# A nanobody against a Peptoniphilus DUF3887 protein, mutation by mutation

The surface this nanobody covers has three parts: a stretch of helix and loop, a neighbouring face of β-strands that mixes hydrophobic and charged side chains, and a polar loop leading off one strand. It belongs to a DUF3887 domain-containing protein from Peptoniphilus. All the structures and binding effects here are inferred by computation, not observed in an experiment.

Target sequence: MKKFKILTLTALVLLLVACGSKTKKMSDEDFNKYQKEAQAAISLVNERKTDEFIDLTEKSLGFKKEILEEGYKNLEKNGKFVEFGDAKGIYEEDKNSGTSYSTILQKVKYEKKDVLFRVSFNKDDKIVGIFFK

Starting nanobody: EVQLVESGGGVVQPGGSLRLSCAASGFTFSYYPMSWVRQAPGKGPEWVSRINPDGDSTYYADSVKGRFTISRDNSKNTLYLQMNSLRPEDTALYYCARWDYSRRDTDSSSQGTLVTVSS

Predicted structure:
Amino acid sequence: MKKFKILTLTALVLLLVACGSKTKKMSDEDFNKYQKEAQAAISLVNERKTDEFIDLTEKSLGFKKEILEEGYKNLEKNGKFVEFGDAKGIYEEDKNSGTSYSTILQKVKYEKKDVLFRVSFNKDDKIVGIFFK
Amino acid sequence: EVQLVESGGGVVQPGGSLRLSCAASGFTFSYYPMSWVRQAPGKGPEWVSRINPDGDSTYYADSVKGRFTISRDNSKNTLYLQMNSLRPEDTALYYCARWDYSRRDTDSSSQGTLVTVSS
């Protein structure tokens, strides 16, 4: 049991850093702001308020709601939301474009399983990425 | 499994034109923004252009604006880059990339297509 949980977390962490992206620890001020914004966005996901989530995204991406809806099936298996767990904030630089992003790694506790959410924001505080498994 | 296969590169004189293609499979192409990226010899990757999932918004690096046009055909799962008025500094390996909603810009594999602009 510990082995599977550790492997799952380790595999997710390895995936997050395997691309050679540059990262830097987020300032406390930005962390406080973006953690609140990430938790608000995750609450919309938990409540299946997909259109409200899309309103938070960077419009230039044309973010398709189907991306979230494909993930809902896996998230549903975890039971009801219990609470937010530990979080970390990082600044990331896209190695292909040099664009800087602010990313929150937020553990979310559900009845049956903890899920690590990754929510990324651009300089205008719009969501440019979300990942959860 | 996500696959992206580029084609259409070659050798061309300055002022010439090329059209690159990127064939996509293993994912729902129409859900994702797509980008072209290039890497010149001895340099790091440089983002060139991006197109949103429906094809109605496009974005370009300053170095290629007015010369390059990105487009997509979602019915054929294909991304394109029309390159006009080519310059020697456009010489690079060109590859396409799918927008990674996890924000790691990770692709499974891509070989790219070589563009050489020389007199």

Numbering runs sequentially along each chain and follows no antibody scheme. Each step mutates the binder and is compared with the parent, meaning the best design so far. Both chains have a Y101, so I specify which I mean.

## The CDR3 loop and the strand face

In step 1, there is reason to expect that Y to F at position 101, together with R to D at position 103, makes binding much weaker. In the parent, binder Y101 lies against target F63 and I67 and forms a backbone hydrogen bond with target I130. Binder R103 makes a salt bridge with target D94 and stretches across target Y101, S120, V128 and G129.

The variant cannot be placed reliably on the target. Aspartate would bring a negative charge toward D94 and cover less surface, a plausible cause, although the lost tyrosine hydroxyl may also matter. The starting design stays the parent.

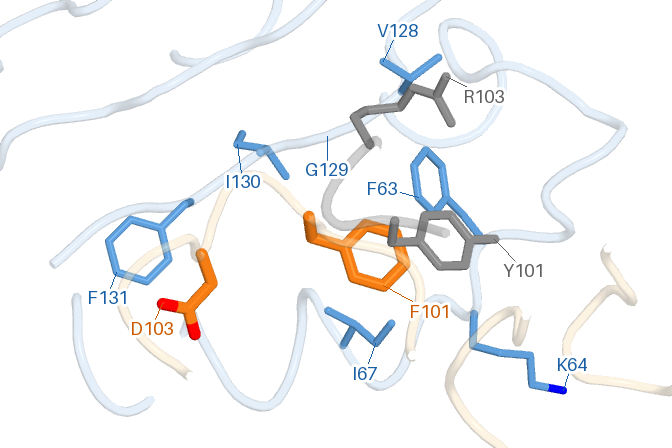
Y to F at 101 and R to D at 103 near target F63, I67, V128 and I130, with old side chains gray, new ones orange and target residues blue. Each close-up shows one of several predicted models, with close polar atoms joined by dashes; the description keeps to bonds found in a majority of the models.

Step 2 is Y to G at position 101 plus S to F at position 102, and if I had to sum up the prediction in a word, it'd be worse, by a wide margin. Binder S102 normally touches target F131 and makes a backbone hydrogen bond to target R118. No dependable pose emerges for the variant. Glycine removes the ring covering target F63 and I67 and may loosen the paired backbone, but I can't separate that from the added bulk next door. Neither mutation is kept.

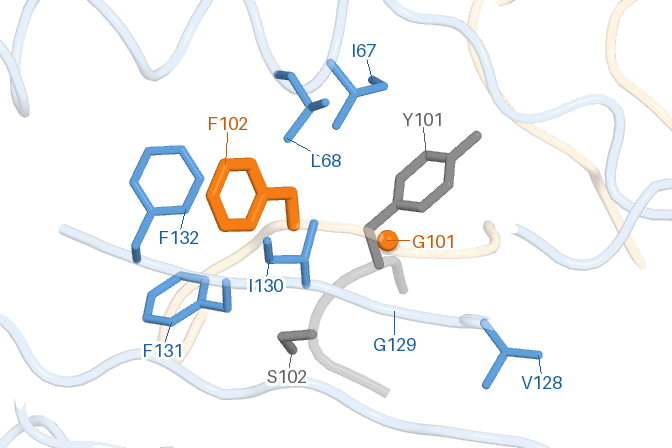
Y to G at 101 and S to F at 102, laid onto the parent's pose near target I67, I130 and F131.

Step 3 assesses the variant with R to E at position 50, R to G at position 104 and T to P at position 106, and its predicted binding is far weaker than the parent's. Binder R50 hydrogen-bonds to the backbone of target S60 and rests on L61, binder R104 lies against target R118, and binder T106 has no lasting contact.

The variant's placement is uncertain. Glutamate cannot donate arginine's hydrogen bond, and glycine and proline could both reshape CDR3, so there are several suspects. All are dropped.

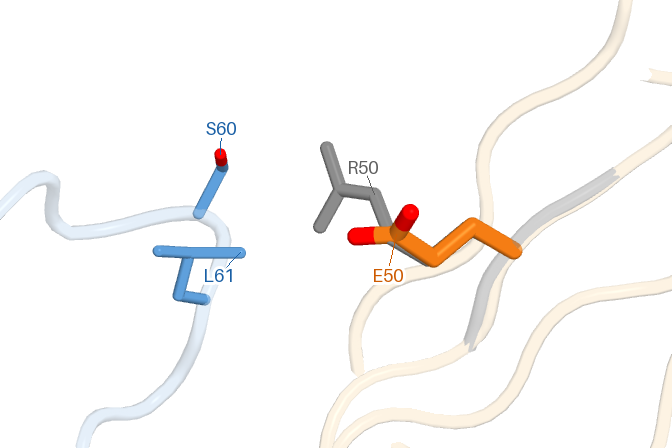
R to E at 50, laid onto the parent's pose beside target S60 and L61.

As far as predicted binding goes, step 4, Y to F at position 32 with R to F at position 103, is beneficial. Binder F32 only grazes target I67, where the tyrosine sat more closely. Binder F103 gives up the salt bridge to target D94 but stays against target Y101 and V128.

Nearby, binder W99 now reaches target Y101, and binder Y101 extends onto target V128 and G129. My reading is that fuller nonpolar packing makes up for the lost charge pair, though neither mutation is tested alone. This variant becomes the parent.

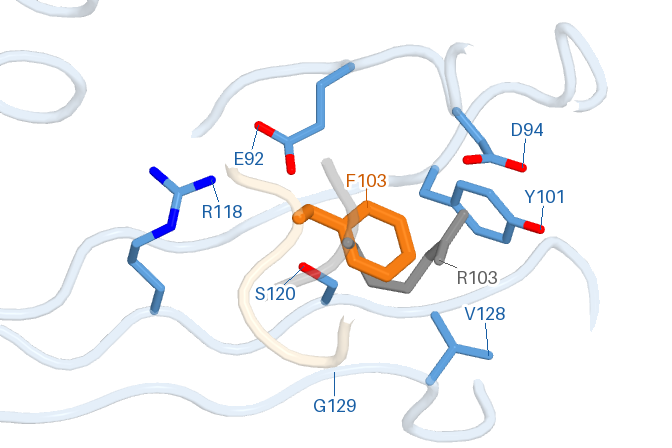
R to F at 103 among target D94, Y101, S120 and V128.

Step 5 puts F to L at position 32 and R to A at position 104 on the binder: predicted binding is sharply down against the parent. Binder L32 settles against target I67. Binder A104 keeps the contact with target F131 and touches R118, without the like-charge encounter that arginine had there. These local changes look harmless and don't explain the loss. The nanobody also adopts a different pose, so the result may say little about either side chain. The parent stands.

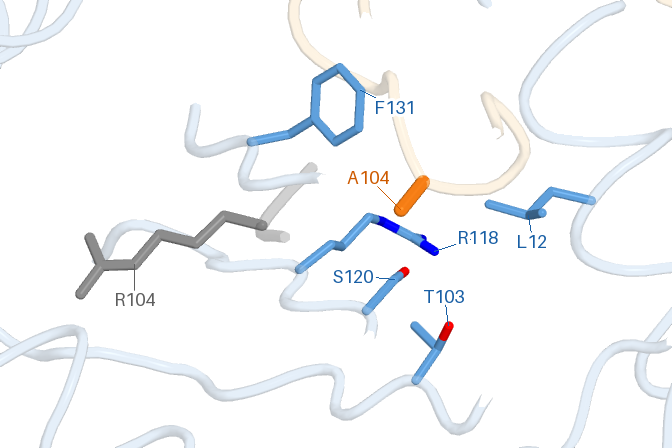
R to A at 104 near target R118, S120 and F131, with the old binder laid onto the new pose.

For the step 6 binder, carrying Y to N at position 31, P to E at position 53 and F to D at position 103, modelled association is strongly disfavored relative to the parent. Binder Y31 normally covers target E66 and I67, binder P53 fits against target G62 and K64, and binder F103 covers target Y101 and V128. There is no trustworthy new pose. Each mutation swaps a packing ring for a polar group that is costly to take out of water, which may be the trouble. None carries forward.

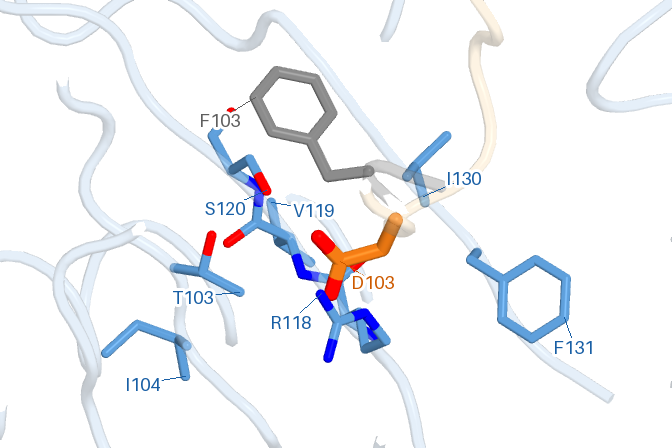
F to D at 103, laid onto the parent's pose near target R118, S120 and F131.

In step 7, we can expect Y to F at position 101 and F to N at position 103 to weaken binding greatly. Binder F101 keeps the backbone bond to target I130 and the contacts with F63, I67 and G129, but loses V128. Binder N103 still touches target Y101 and gains a hydrogen bond to S120, yet it too leaves V128. The new bond apparently does not repay what the pair gives up, and the parent is unchanged.

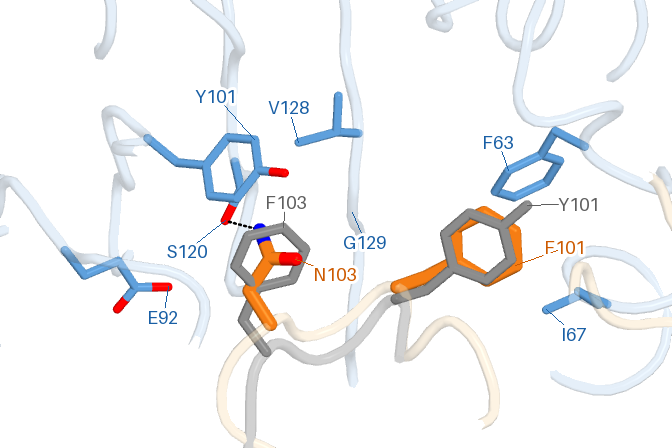
Y to F at 101 and F to N at 103 with target F63, Y101, S120 and V128.

## CDR3 and the target's 94–97 segment

Step 8 combines F to R at position 103, R to A at position 104 and D to G at position 105. In a word, the prediction is better, and by a lot. The pose shifts, and binder R103 does not recover its original salt bridge, instead brushing target C19, S21, E92 and R118. Binder A104 takes over the contact with target Y101, and G105 sits lightly by target D94 and Y101. Binder T106 now hydrogen-bonds to target D94, through both backbone and side chain, and to N96.

A reasonable inference is that smaller, neutral residues let the loop settle, with no positive charge at binder 104 facing target R118 and no negative one at binder 105 approaching target D94. Alanine 104 also appears in step 5, so the credit belongs to the combination. This is the new parent.

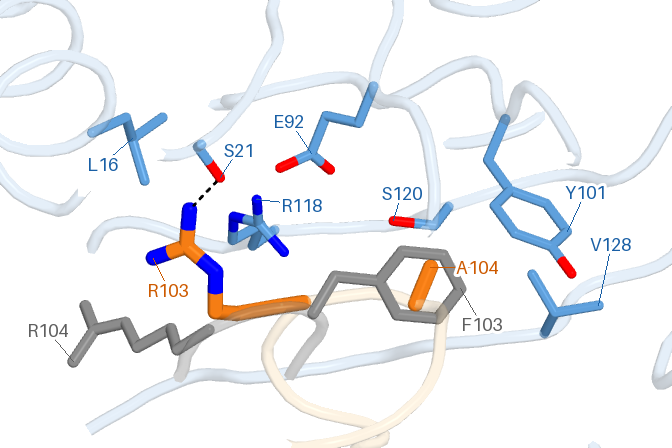
F to R at 103 and R to A at 104 near target S21, E92, Y101 and R118.

The variant assessed in step 9 has R to M at position 103 and S to E at position 108, and its computed binding is much weaker than the parent's. Binder M103 stays loosely near target E92 and R118 but loses the light contacts with C19 and S21. Binder E108 forms a salt bridge with target K95, which serine only skimmed. Arginine's charge near E92 may matter more than its sparse contacts suggest, or glutamate may sit poorly so near target D94. Both mutations are discarded.

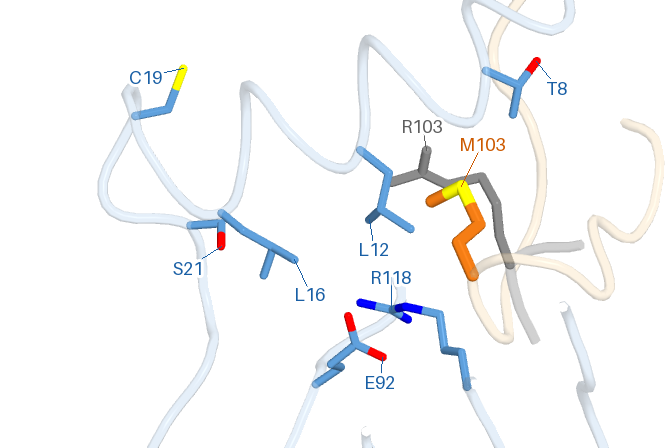
R to M at 103 near target C19, S21, E92 and R118.

Where target binding is concerned, step 10, with F to Y at position 32, Y to F at position 101 and S to F at position 102, is predicted to be highly detrimental. Binder 32 touches target I67 either way, and binder F102 preserves serine's contacts with target R118 and F131. Binder F101 keeps its backbone bond but loses target I67 and V128, although binder A104 picks up V128. Reduced packing at 101 echoes step 7 and may contribute, but it is not isolated. The step 8 design remains the parent.

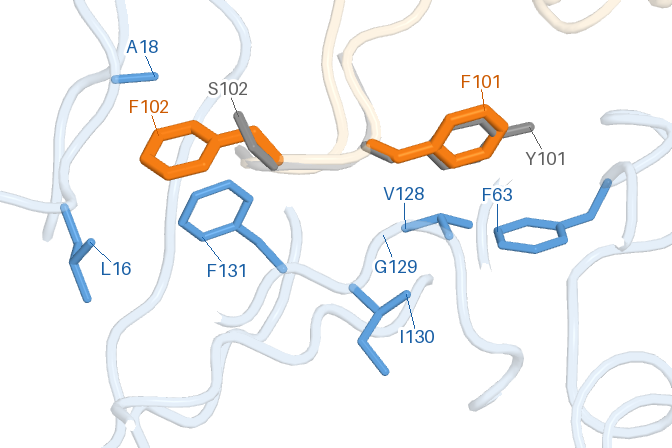
Y to F at 101 and S to F at 102 beside target F63, V128, I130 and F131.

Step 11 brings F to Y at position 32 and R to S at position 103: modelled binding is far down versus the parent. Binder Y32 still meets target I67, while S103 remains faintly in touch with target E92 and R118 and loses C19 and S21. Such modest changes hardly account for so large a drop. The variant shares the lost arginine with step 9 and the added hydroxyl with step 10, so either could be involved. Neither is retained.

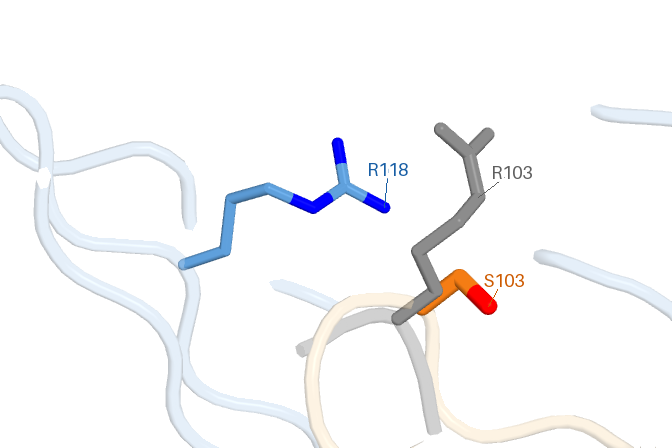
R to S at 103 beside target R118, with the old binder laid onto the new pose.

## The target's 60–67 stretch and the flanks of CDR3

With F to L at position 32 and P to L at position 53, the step 12 binder's predicted association is heavily disfavored. In the parent, binder F32 leans on target I67, and binder P53 nestles against target G62 and K64. The variant has no convincing placement. Leucine at 53 is bulkier than proline and lacks its backbone restraint, so it may upset that close fit, though the mutation at 32 clouds the comparison. The parent stays.

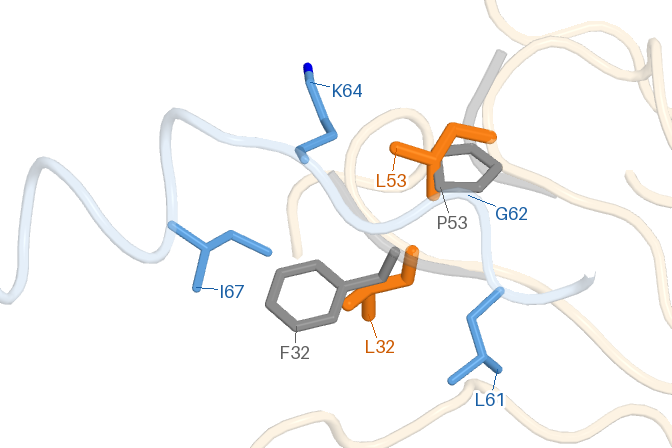
P to L at 53 and F to L at 32 with target L61, G62, K64 and I67.

For step 13, there are grounds to expect that N to F at position 52, R to H at position 103 and G to R at position 105 make binding much weaker. The replaced residues all make light contacts, binder N52 along target S60, L61 and G62, and no reliable pose shows what their replacements do. Phenylalanine and arginine may simply need more room than 52 and 105 offer, while histidine lacks arginine's reach and dependable charge. These are set aside.

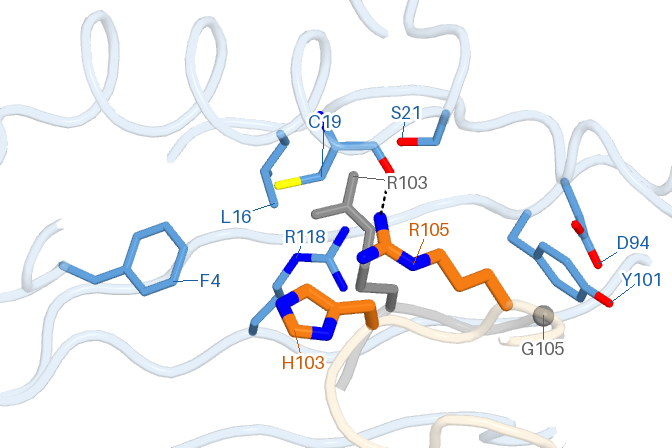
R to H at 103 and G to R at 105 near target C19, D94, Y101 and R118.

Step 14 pairs Y to P at position 31 with N to F at position 52, and my short summary of the prediction is much worse. The binder loses the ring that covers target E66 and I67, and proline may distort CDR1. Phenylalanine at 52 again might crowd target S60 to G62. Without a credible pose, both explanations remain guesses, and the parent is kept.

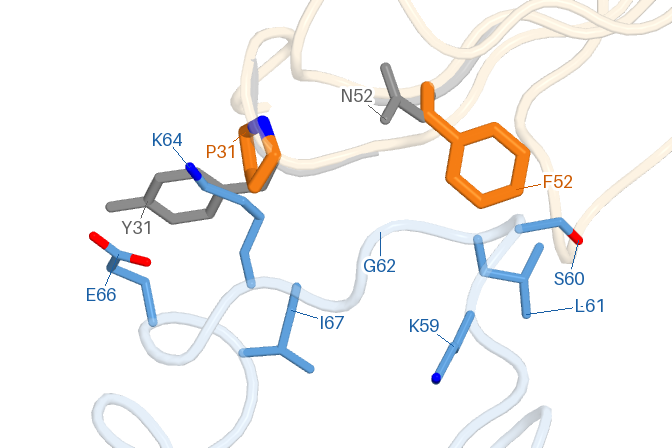
Y to P at 31 and N to F at 52, laid onto the parent's pose near target S60, L61, E66 and I67.

Under assessment in step 15 is Y to T at position 101 with G to K at position 105 and S to W at position 108, and binding is predicted to be far below the parent's. Threonine is probably too short to span target F63, I67, V128 and G129 as binder Y101 does. Lysine and tryptophan add bulk where small binder residues skim target D94 and K95. The variant's position is unresolved, so I can't apportion the loss. Nothing carries forward.

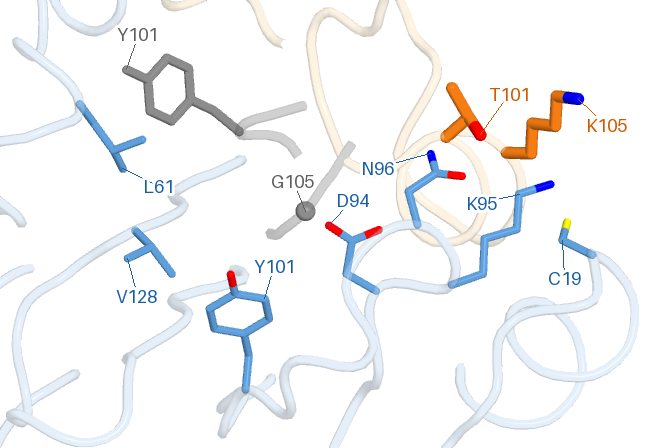
Y to T at 101 and G to K at 105, laid onto the parent's pose near target D94, K95, Y101 and V128.

In terms of expected binding, step 16, with Y to L at position 31, F to L at position 32 and S to N at position 108, is beneficial. Binder L31 keeps target E66 and I67 and adds K64, whose long aliphatic stem can suit a leucine. Binder L32 only grazes target I67. Binder N108 trades a faint contact with target K95 for a hydrogen bond to N96.

Either new contact could help. Leucine 32 also occurs in steps 5 and 12, so its value seems to depend on its company. All three mutations enter the parent.

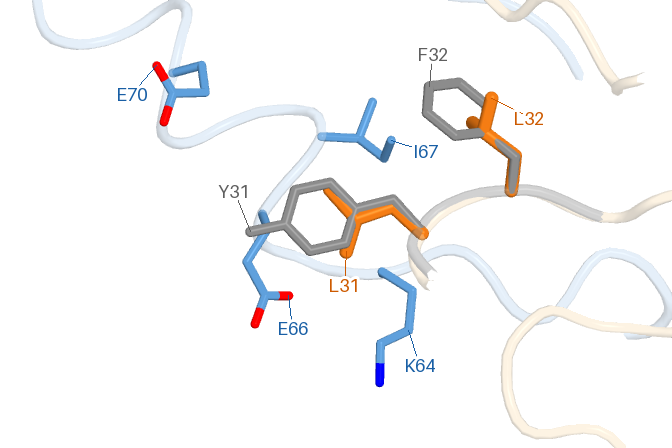
Y to L at 31 and F to L at 32 against target K64, E66, I67 and E70.

Step 17 places L to Y at position 31 and A to P at position 104 on the binder: predicted binding is down against the parent. In a different pose, binder Y31 touches target K64, E66 and I67 and adds a backbone hydrogen bond with K64. Binder P104 loses alanine's contact with target Y101 and finds no stable replacement. Since tyrosine 31 is present in earlier parents, I suspect proline's constraint on CDR3, but the pair is not separated. Neither is adopted.

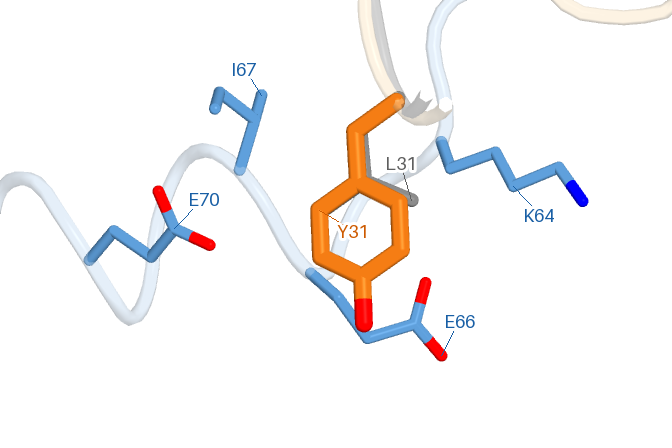
L to Y at 31 near target K64, E66 and I67, with the old binder laid onto the new pose.

## The interface as a whole

The step 16 design ranks highest in this series, with a confidently modelled interface and far better predicted binding than the start. Its net mutations are Y to L at positions 31 and 32, R to A at position 104, D to G at position 105 and S to N at position 108.

Final nanobody: EVQLVESGGGVVQPGGSLRLSCAASGFTFSLLPMSWVRQAPGKGPEWVSRINPDGDSTYYADSVKGRFTISRDNSKNTLYLQMNSLRPEDTALYYCARWDYSRAGTDNSSQGTLVTVSS

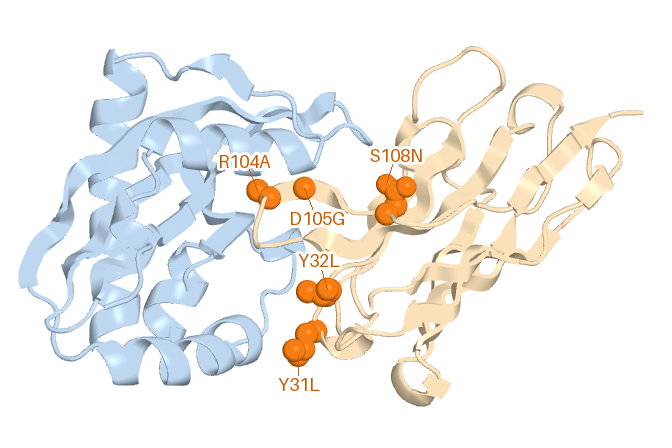
The final complex, with the target pale blue, the binder pale orange and side chains that differ from the start as orange spheres.

The predictions favor an aromatic centre on the binder. W99, never varied here, covers target L61, Y101 and V128, while binder Y101 spans target F63, I67, V128 and G129 and pairs with the I130 backbone. Every variant replacing that tyrosine ranks far lower, even with phenylalanine, though always alongside other mutations.

Along the rest of CDR3, they favor serine at 102 against target F131, arginine at 103, and small neutral residues at 104 and 105. In the final model, binder R103 hydrogen-bonds to the backbone of target C19 and uses its own backbone to bond with target R118. Target D94 and N96 are met by neutral hydrogen-bonding partners, namely binder Y95, T106 and N108.

Toward the target's 60–67 stretch, the favored binder has leucine at 31 for packing, R50 bonding to target S60, compact N52 and P53, and D54 paired with target K64. The things to avoid, going by these grouped mutations, are acids at binder 50, 53 or 103, bulk at 52, 102 or 105, new prolines in the contact loops, and giving up hydrophobic coverage for an extra polar bond.